The target is a VRR-NUC domain containing protein from an uncultured Caudovirales phage.

Target sequence: MTPEGLVKKTIKAMLSHHKVYYTMPLGAGFGVAGVPDFLCCVDGVFLAVEAKAGKGKTTALQDRQLAAIQAAGGHALVIREKNINELEEKLIWIKQNSTALRR

Starting nanobody, numbered sequentially along the chain: QVQLVESGGGLVRPGGSLRLSCAASGSTDLIYSMGWYRQAPGKQRELVARITIFGNTTYADSVKGRFTISRDNAKNAVYLQMNSLKPEDTAVYYCNAFRLSGEAAEYWGQGTQVTVSS

Backbone model:
Amino acid sequence: MTPEGLVKKTIKAMLSHHKVYYTMPLGAGFGVAGVPDFLCCVDGVFLAVEAKAGKGKTTALQDRQLAAIQAAGGHALVIREKNINELEEKLIWIKQNSTALRR
Amino acid sequence: QVQLVESGGGLVRPGGSLRLSCAASGSTDLIYSMGWYRQAPGKQRELVARITIFGNTTYADSVKGRFTISRDNAKNAVYLQMNSLKPEDTAVYYCNAFRLSGEAAEYWGQGTQVTVSS
Repeated sequence: MTPEGLVKKTIKAMLSHHKVYYTMPLGAGFGVAGVPDFLCCVDGVFLAVEAKAGKGKTTALQDRQLAAIQAAGGHALVIREKNINELEEKLIWIKQNSTALRR
Repeated sequence: QVQLVESGGGLVRPGGSLRLSCAASGSTDLIYSMGWYRQAPGKQRELVARITIFGNTTYADSVKGRFTISRDNAKNAVYLQMNSLKPEDTAVYYCNAFRLSGEAAEYWGQGTQVTVSS
């Protein structure tokens, strides 16, 4: 399993542990370039998660997609080995504040 | 179900060293973190060191610079190298694991005694 594959597996397990609905969009030559790896619904709130590993960096296309999601009122995270805990913290925060966030 | 088996405890003089080992068996898919807690008589169980599957470590302040945690992901094993041991390190040391696959759960070993005494 690649380092990024393990990060994605961990993200999947964490999302499932918190009962989050998510999908992983296919990039098979269709759709929008740079779409994040995970598109989630967390108690009615939109969260996108981009997985990276090692020295991997987000591309300019990925950065534009993450920024567009935030501008539309959604949430976005880039998750790698060192900040996996940020995902869980964000999920907990969203669930604690979901009524206000869904306004 | 995960079973944790500790080894390596014992009696050692102040300034000495010990190496604890713990191996997980059973349903070991995606054991996210492994680590060590300790409990001295009359005291609360406290975190000593923890390491994630990605190698991120956390140490109690009282052991920083003296203890080193390491992990073998292929064997689902965790090790604690304890150097410069002090009488205050005397406790039962418990292996701990958090499995984050399916039904996330925390698991504990039976404990191994470490005694630091002249």

All structures and outcomes here are computed, not measured, with each effect judged by comparing predicted interfaces.

## Design 1: position 30

The binder's L30, in CDR1, lightly brushes target L6, K9, T10 and A13. What happens with L to D at position 30?

Prediction: The design scores far below the starting nanobody, and no reliable binding pose emerges. A short, charged side chain probably cannot replace leucine's nonpolar fit against this target helix.

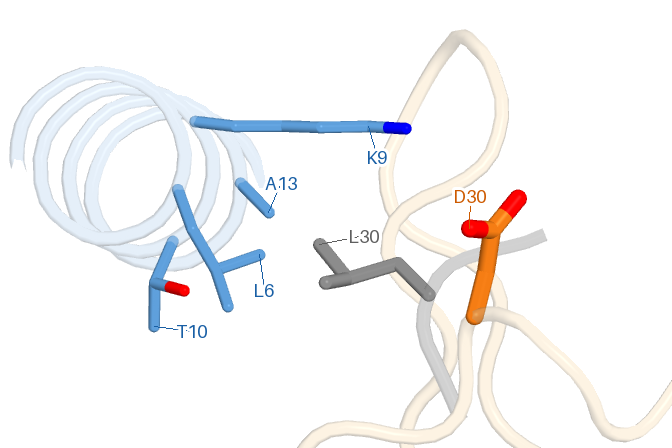
L to D at position 30 near target L6, K9, T10 and A13, with the old side chain gray, the new one orange and target residues blue. Only one of the repeated predictions is pictured each time, with dashes for its possible hydrogen bonds; the discussion ignores those that don't recur across predictions.

## Design 2: positions 30, 58 and 102

What about L to N at position 30, T to N at position 58 and G to P at position 102? Of these binder residues, only L30 keeps any contact with the target.

Prediction: Predicted affinity falls sharply, and the binder's placement becomes uncertain. Another polar replacement for L30 is a plausible cause, but the three mutations cannot be separated.

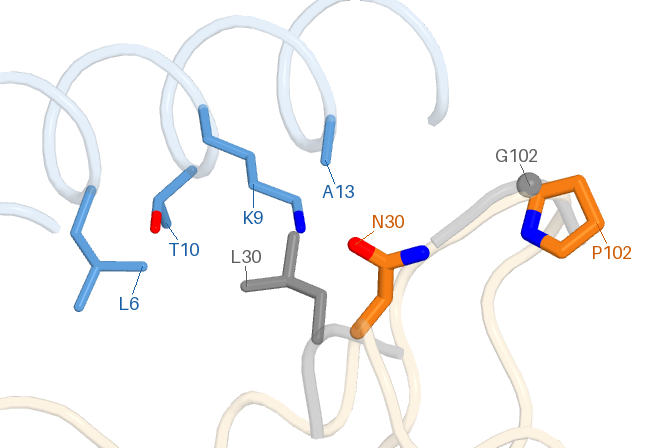
L to N at position 30 and G to P at position 102, overlaid on the earlier pose near target L6, K9, T10 and A13.

## Design 3: positions 29, 30 and 53

Binder D29 forms a salt bridge with target K9, while I53, in CDR2, rests against target L6. How does the binder fare with D to E at position 29, L to Q at position 30 and I to W at position 53?

Prediction: It comes out far behind, without a dependable pose. The charge at 29 is preserved, so the loss of leucine or the bulk of tryptophan seems more suspect.

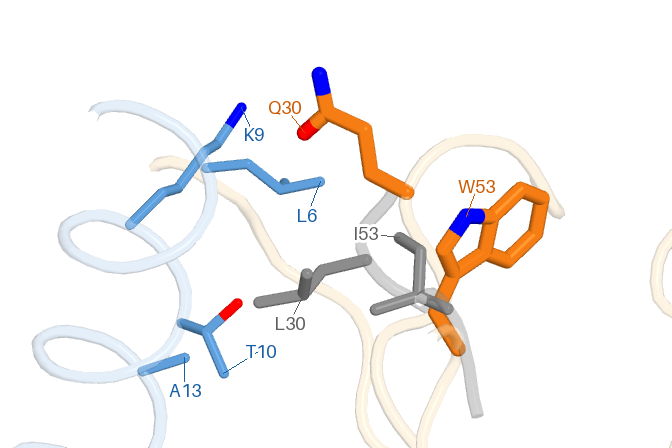
L to Q at position 30 and I to W at position 53, with target L6, K9, T10 and A13.

## Design 4: position 102

The binder's G102, in CDR3, makes no lasting contact with the target. What does G to P at position 102 do alone?

Prediction: Predicted affinity rises, and this becomes the working design. P102 also stays clear of the target, but binder L30 now settles against target K9 and T10. Proline restricts backbone motion, so it may steady CDR3 and help the whole binder seat itself.

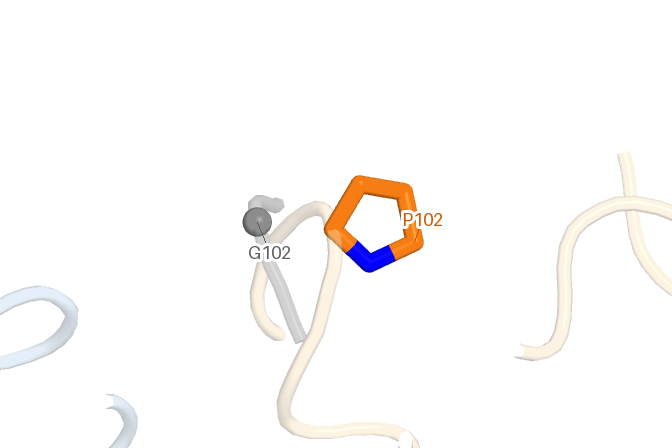
G to P at position 102, with no target residue near enough to draw.

## Design 5: positions 29, 98 and 100

Binder D29 pairs with target K9, F98 grazes target H17, and L100 lies against target A13 and H17. What follows from D to W at position 29, F to S at position 98 and L to A at position 100?

Prediction: The result is far inferior by the score, and the complex cannot be modelled with confidence. Removing a charge pair and shrinking two hydrophobic side chains could each contribute.

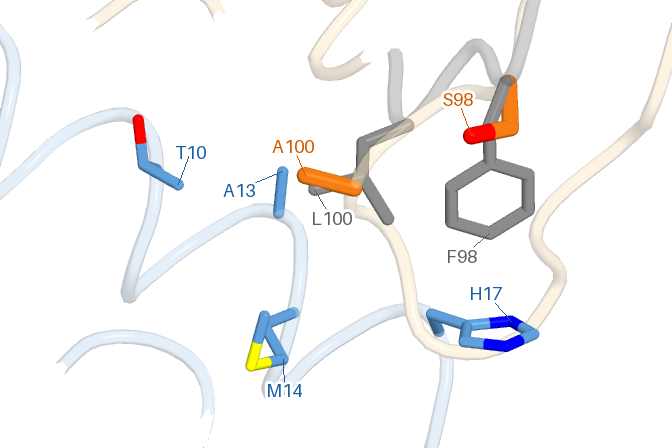
L to A at position 100 and F to S at position 98, overlaid on the earlier pose near target T10, A13, M14 and H17.

## Design 6: position 101

The binder's S101 only skims target A13. What is the effect of S to G at position 101?

Prediction: The mutant scores below the working design. G101 lightly touches target A13, S16 and H17, and binder P102 reaches target S16. Binder L30 gains target A13 but loses T10. Glycine may let the loop approach the helix without securing it there.

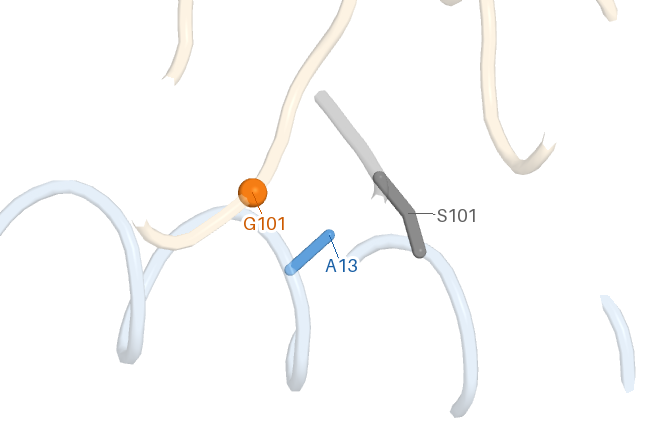
S to G at position 101, beside target A13.

## Design 7: position 30

Binder L30 now sits against target K9 and T10. How does L to Y at position 30 compare?

Prediction: Predicted affinity falls steeply, leaving no trustworthy pose. With both a small acid and a large aromatic faring badly, this spot appears to need leucine's size and shape as well as its nonpolar character.

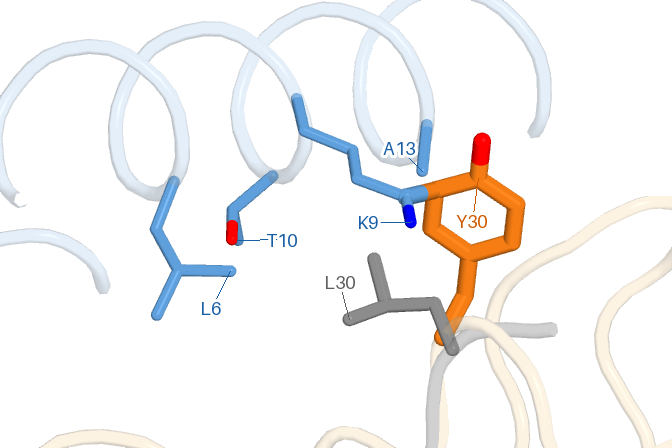
L to Y at position 30, with target L6, K9, T10 and A13.

## Design 8: position 53

The binder's I53 leans on target L6. What changes with I to Y at position 53?

Prediction: This design comes out behind. Y53 still meets target L6, but binder L30 loses its packing with target K9. The larger ring adds no partner and may nudge the binder out of position.

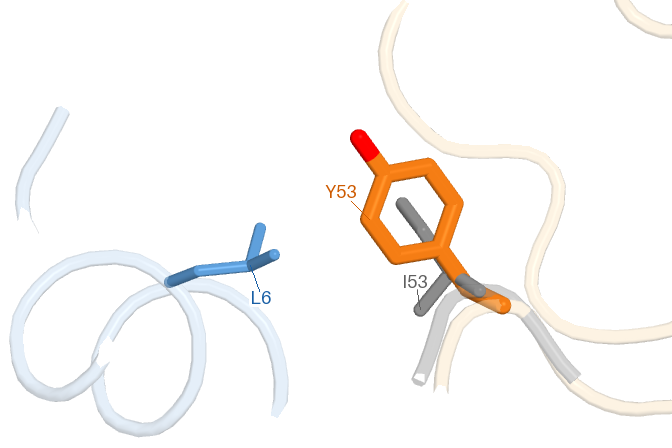
I to Y at position 53, beside target L6.

## Design 9: positions 30, 54 and 100

Binder F54 nestles among target L6, V7, T10, E81 and I84, while L30 covers target K9 and T10, and L100 covers target A13 and H17. What comes of L to F at position 30, F to L at position 54 and L to D at position 100?

Prediction: The design scores far below the working design and has no well-defined pose. Three hydrophobic contacts change together, which probably spoils the fit, though no single mutation can be blamed.

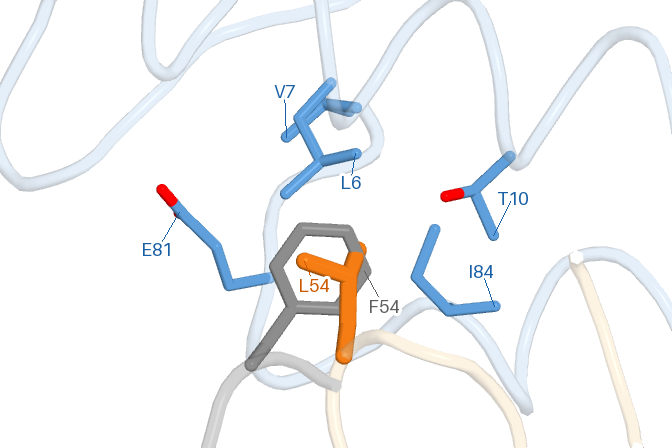
F to L at position 54, with target L6, V7, T10, E81 and I84.

## Design 10: positions 30, 56 and 105

Besides L30's contacts with target K9 and T10, binder N56 hydrogen-bonds to the backbone of target E81, while binder A105 has no regular partner. What about L to N at position 30, N to V at position 56 and A to E at position 105?

Prediction: This combination is far inferior by the score, and its pose is unreliable. Valine cannot make the side-chain hydrogen bond, but losing L30 might be explanation enough.

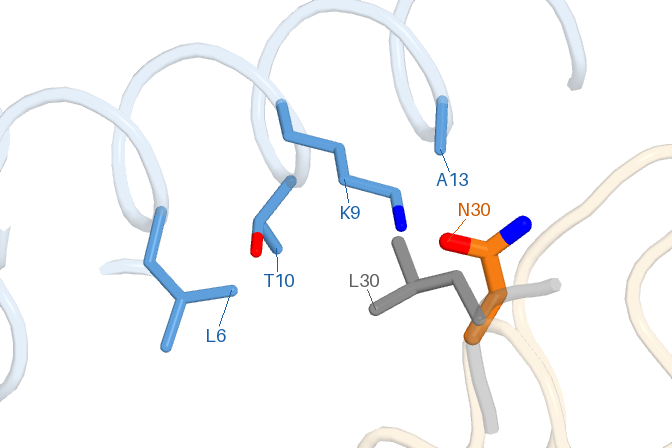
L to N at position 30, with target L6, K9, T10 and A13.

## Design 11: position 56

The binder's N56, in CDR2, bonds to the backbone of E81 in a target loop. Where does N to E at position 56 lead?

Prediction: It comes out ahead, and the working design now carries E56 and P102. The hydrogen bond disappears, and E56 lies along target K82 instead. Opposite charges may favor this pairing, although no salt bridge is modelled.

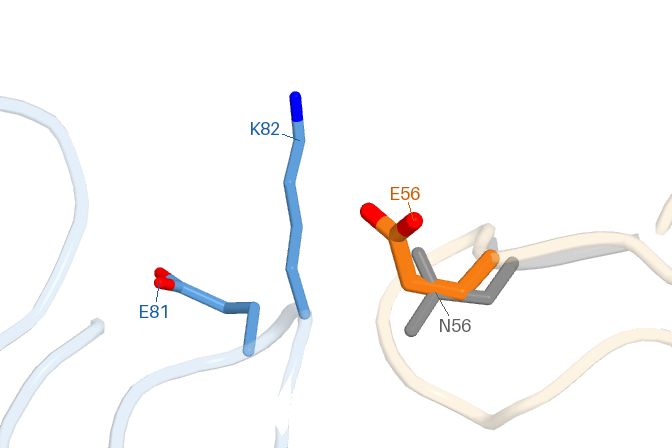
N to E at position 56, with target E81 and K82.

## Design 12: positions 30, 56 and 102

Binder L30 contacts target K9 and T10, E56 contacts target K82, and P102 has no steady partner. What happens with L to F at position 30, E to N at position 56 and P to G at position 102?

Prediction: Predicted affinity falls a long way, and no convincing pose remains. The two reversions make this the starting nanobody with only F30 changed. Since the start has a defined pose, phenylalanine looks responsible for losing it, perhaps through its bulk.

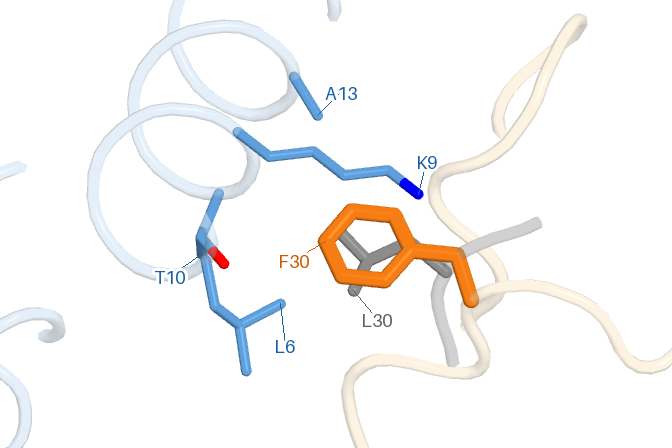
L to F at position 30, with target L6, K9, T10 and A13.

## Design 13: position 98

The binder's F98, in CDR3, just reaches target H17. What does F to Y at position 98 do?

Prediction: It scores about level with the working design, so the mutation is not kept. Y98 brushes target H17 and E88, but its added hydroxyl forms no hydrogen bond with either, which may explain the lack of change.

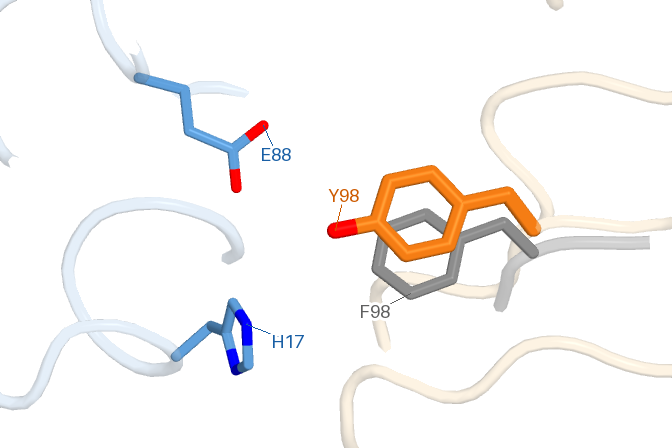
F to Y at position 98, with target H17 and E88.

## Design 14: position 101

With E56 in place, binder S101 has no consistent target contact. How does S to G at position 101 fare in this setting?

Prediction: Again it comes out behind. G101 grazes target A13, S16 and H17, and binder P102 meets target S16, while binder L30 loses target T10. These loose new contacts apparently do not repay the disturbance.

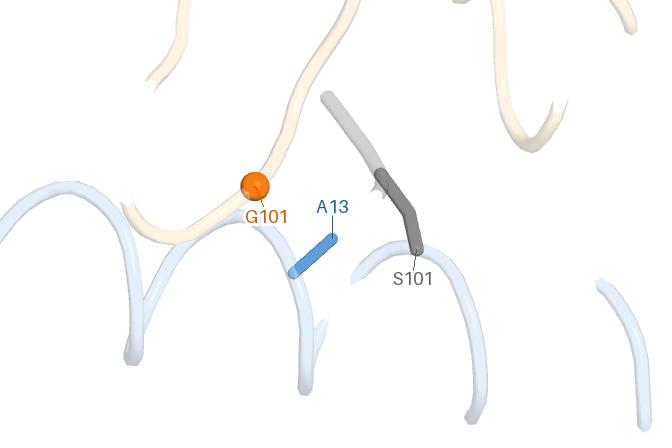
S to G at position 101, next to target A13.

## Design 15: positions 98, 101 and 104

Binder F98 skims target H17, A104 presses against it, and S101 has no stable partner. What results from F to Y at position 98, S to G at position 101 and A to G at position 104?

Prediction: The design is superior by the score, and all three mutations join the working design. Y98 now packs against and hydrogen-bonds to target H17 and E88. The backbone of G101 bonds to target H17 and to the backbone of target A13, and the backbone of P102 bonds to target K19. G104 keeps only slight contact with target H17, and binder I53 loses target L6.

Alone, Y98 is neutral and G101 unfavorable. Removing the methyl group at 104 may let the loop close in around target H17, but G104 is never tested by itself, so the gain belongs to the combination.

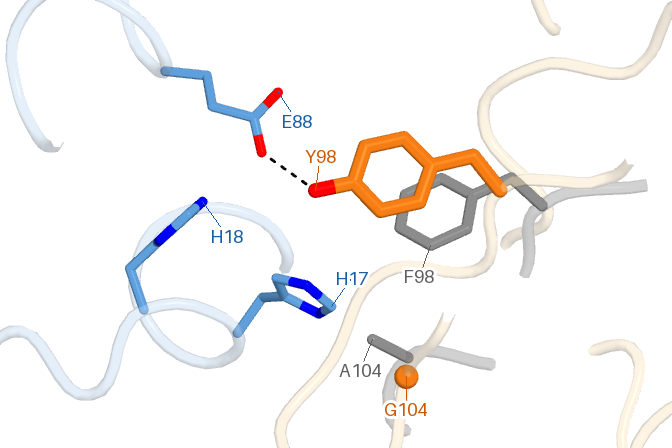
F to Y at position 98 and A to G at position 104, with target H17, H18 and E88.

## Design 16: position 32

The binder's Y32, in CDR1, spans target T10 and I84. What is the effect of Y to I at position 32?

Prediction: The mutant scores far below the working design, and its placement on the target is unresolved. Isoleucine is hydrophobic but probably lacks the reach and flat face needed to bridge the two helices.

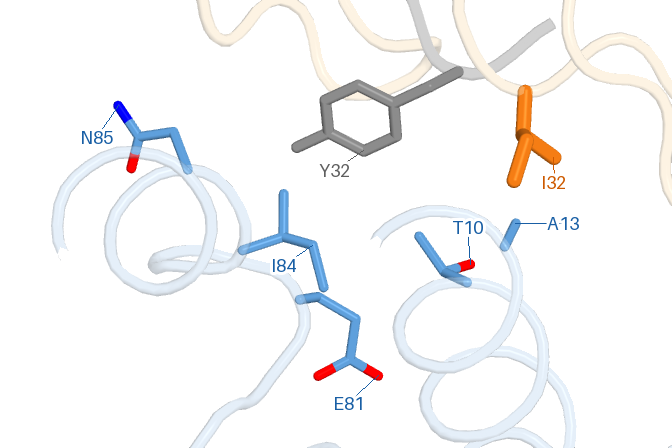
Y to I at position 32, with target T10, A13, E81, I84 and N85.

## What the predictions favor

The best overall is design 15, which carries E56, Y98, G101, P102 and G104. It scores far above the start and has a confidently predicted interface.

Final sequence: QVQLVESGGGLVRPGGSLRLSCAASGSTDLIYSMGWYRQAPGKQRELVARITIFGETTYADSVKGRFTISRDNAKNAVYLQMNSLKPEDTAVYYCNAYRLGPEGAEYWGQGTQVTVSS

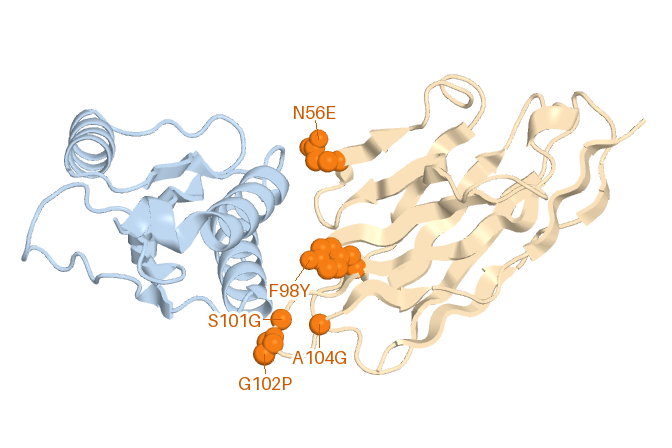
The final complex, with the target pale blue, the binder pale orange and side chains that differ from the start as orange spheres.

The predictions favor a closely fitted hydrophobic core against the target's helices. Binder L30 covers target K9, T10 and A13, and an aromatic Y32 bridges target T10 and I84. Binder F54 sits among target L6, V7, T10, E81 and I84, and L100 lies on target A13, M14 and H17. The case for F54 and L100 rests mainly on their contacts, since neither is mutated alone.

Around that core, the predictions favor glutamate at 56 beside target K82, proline at 102, and Y98 together with G101 and G104. This CDR3 combination offers a hydroxyl to target H17 and E88, and backbone hydrogen bonds to target A13, H17 and K19.

The changes to avoid are polar or aromatic replacements for binder L30, isoleucine at 32, tyrosine at 53, and glycine at 101 without its companion mutations.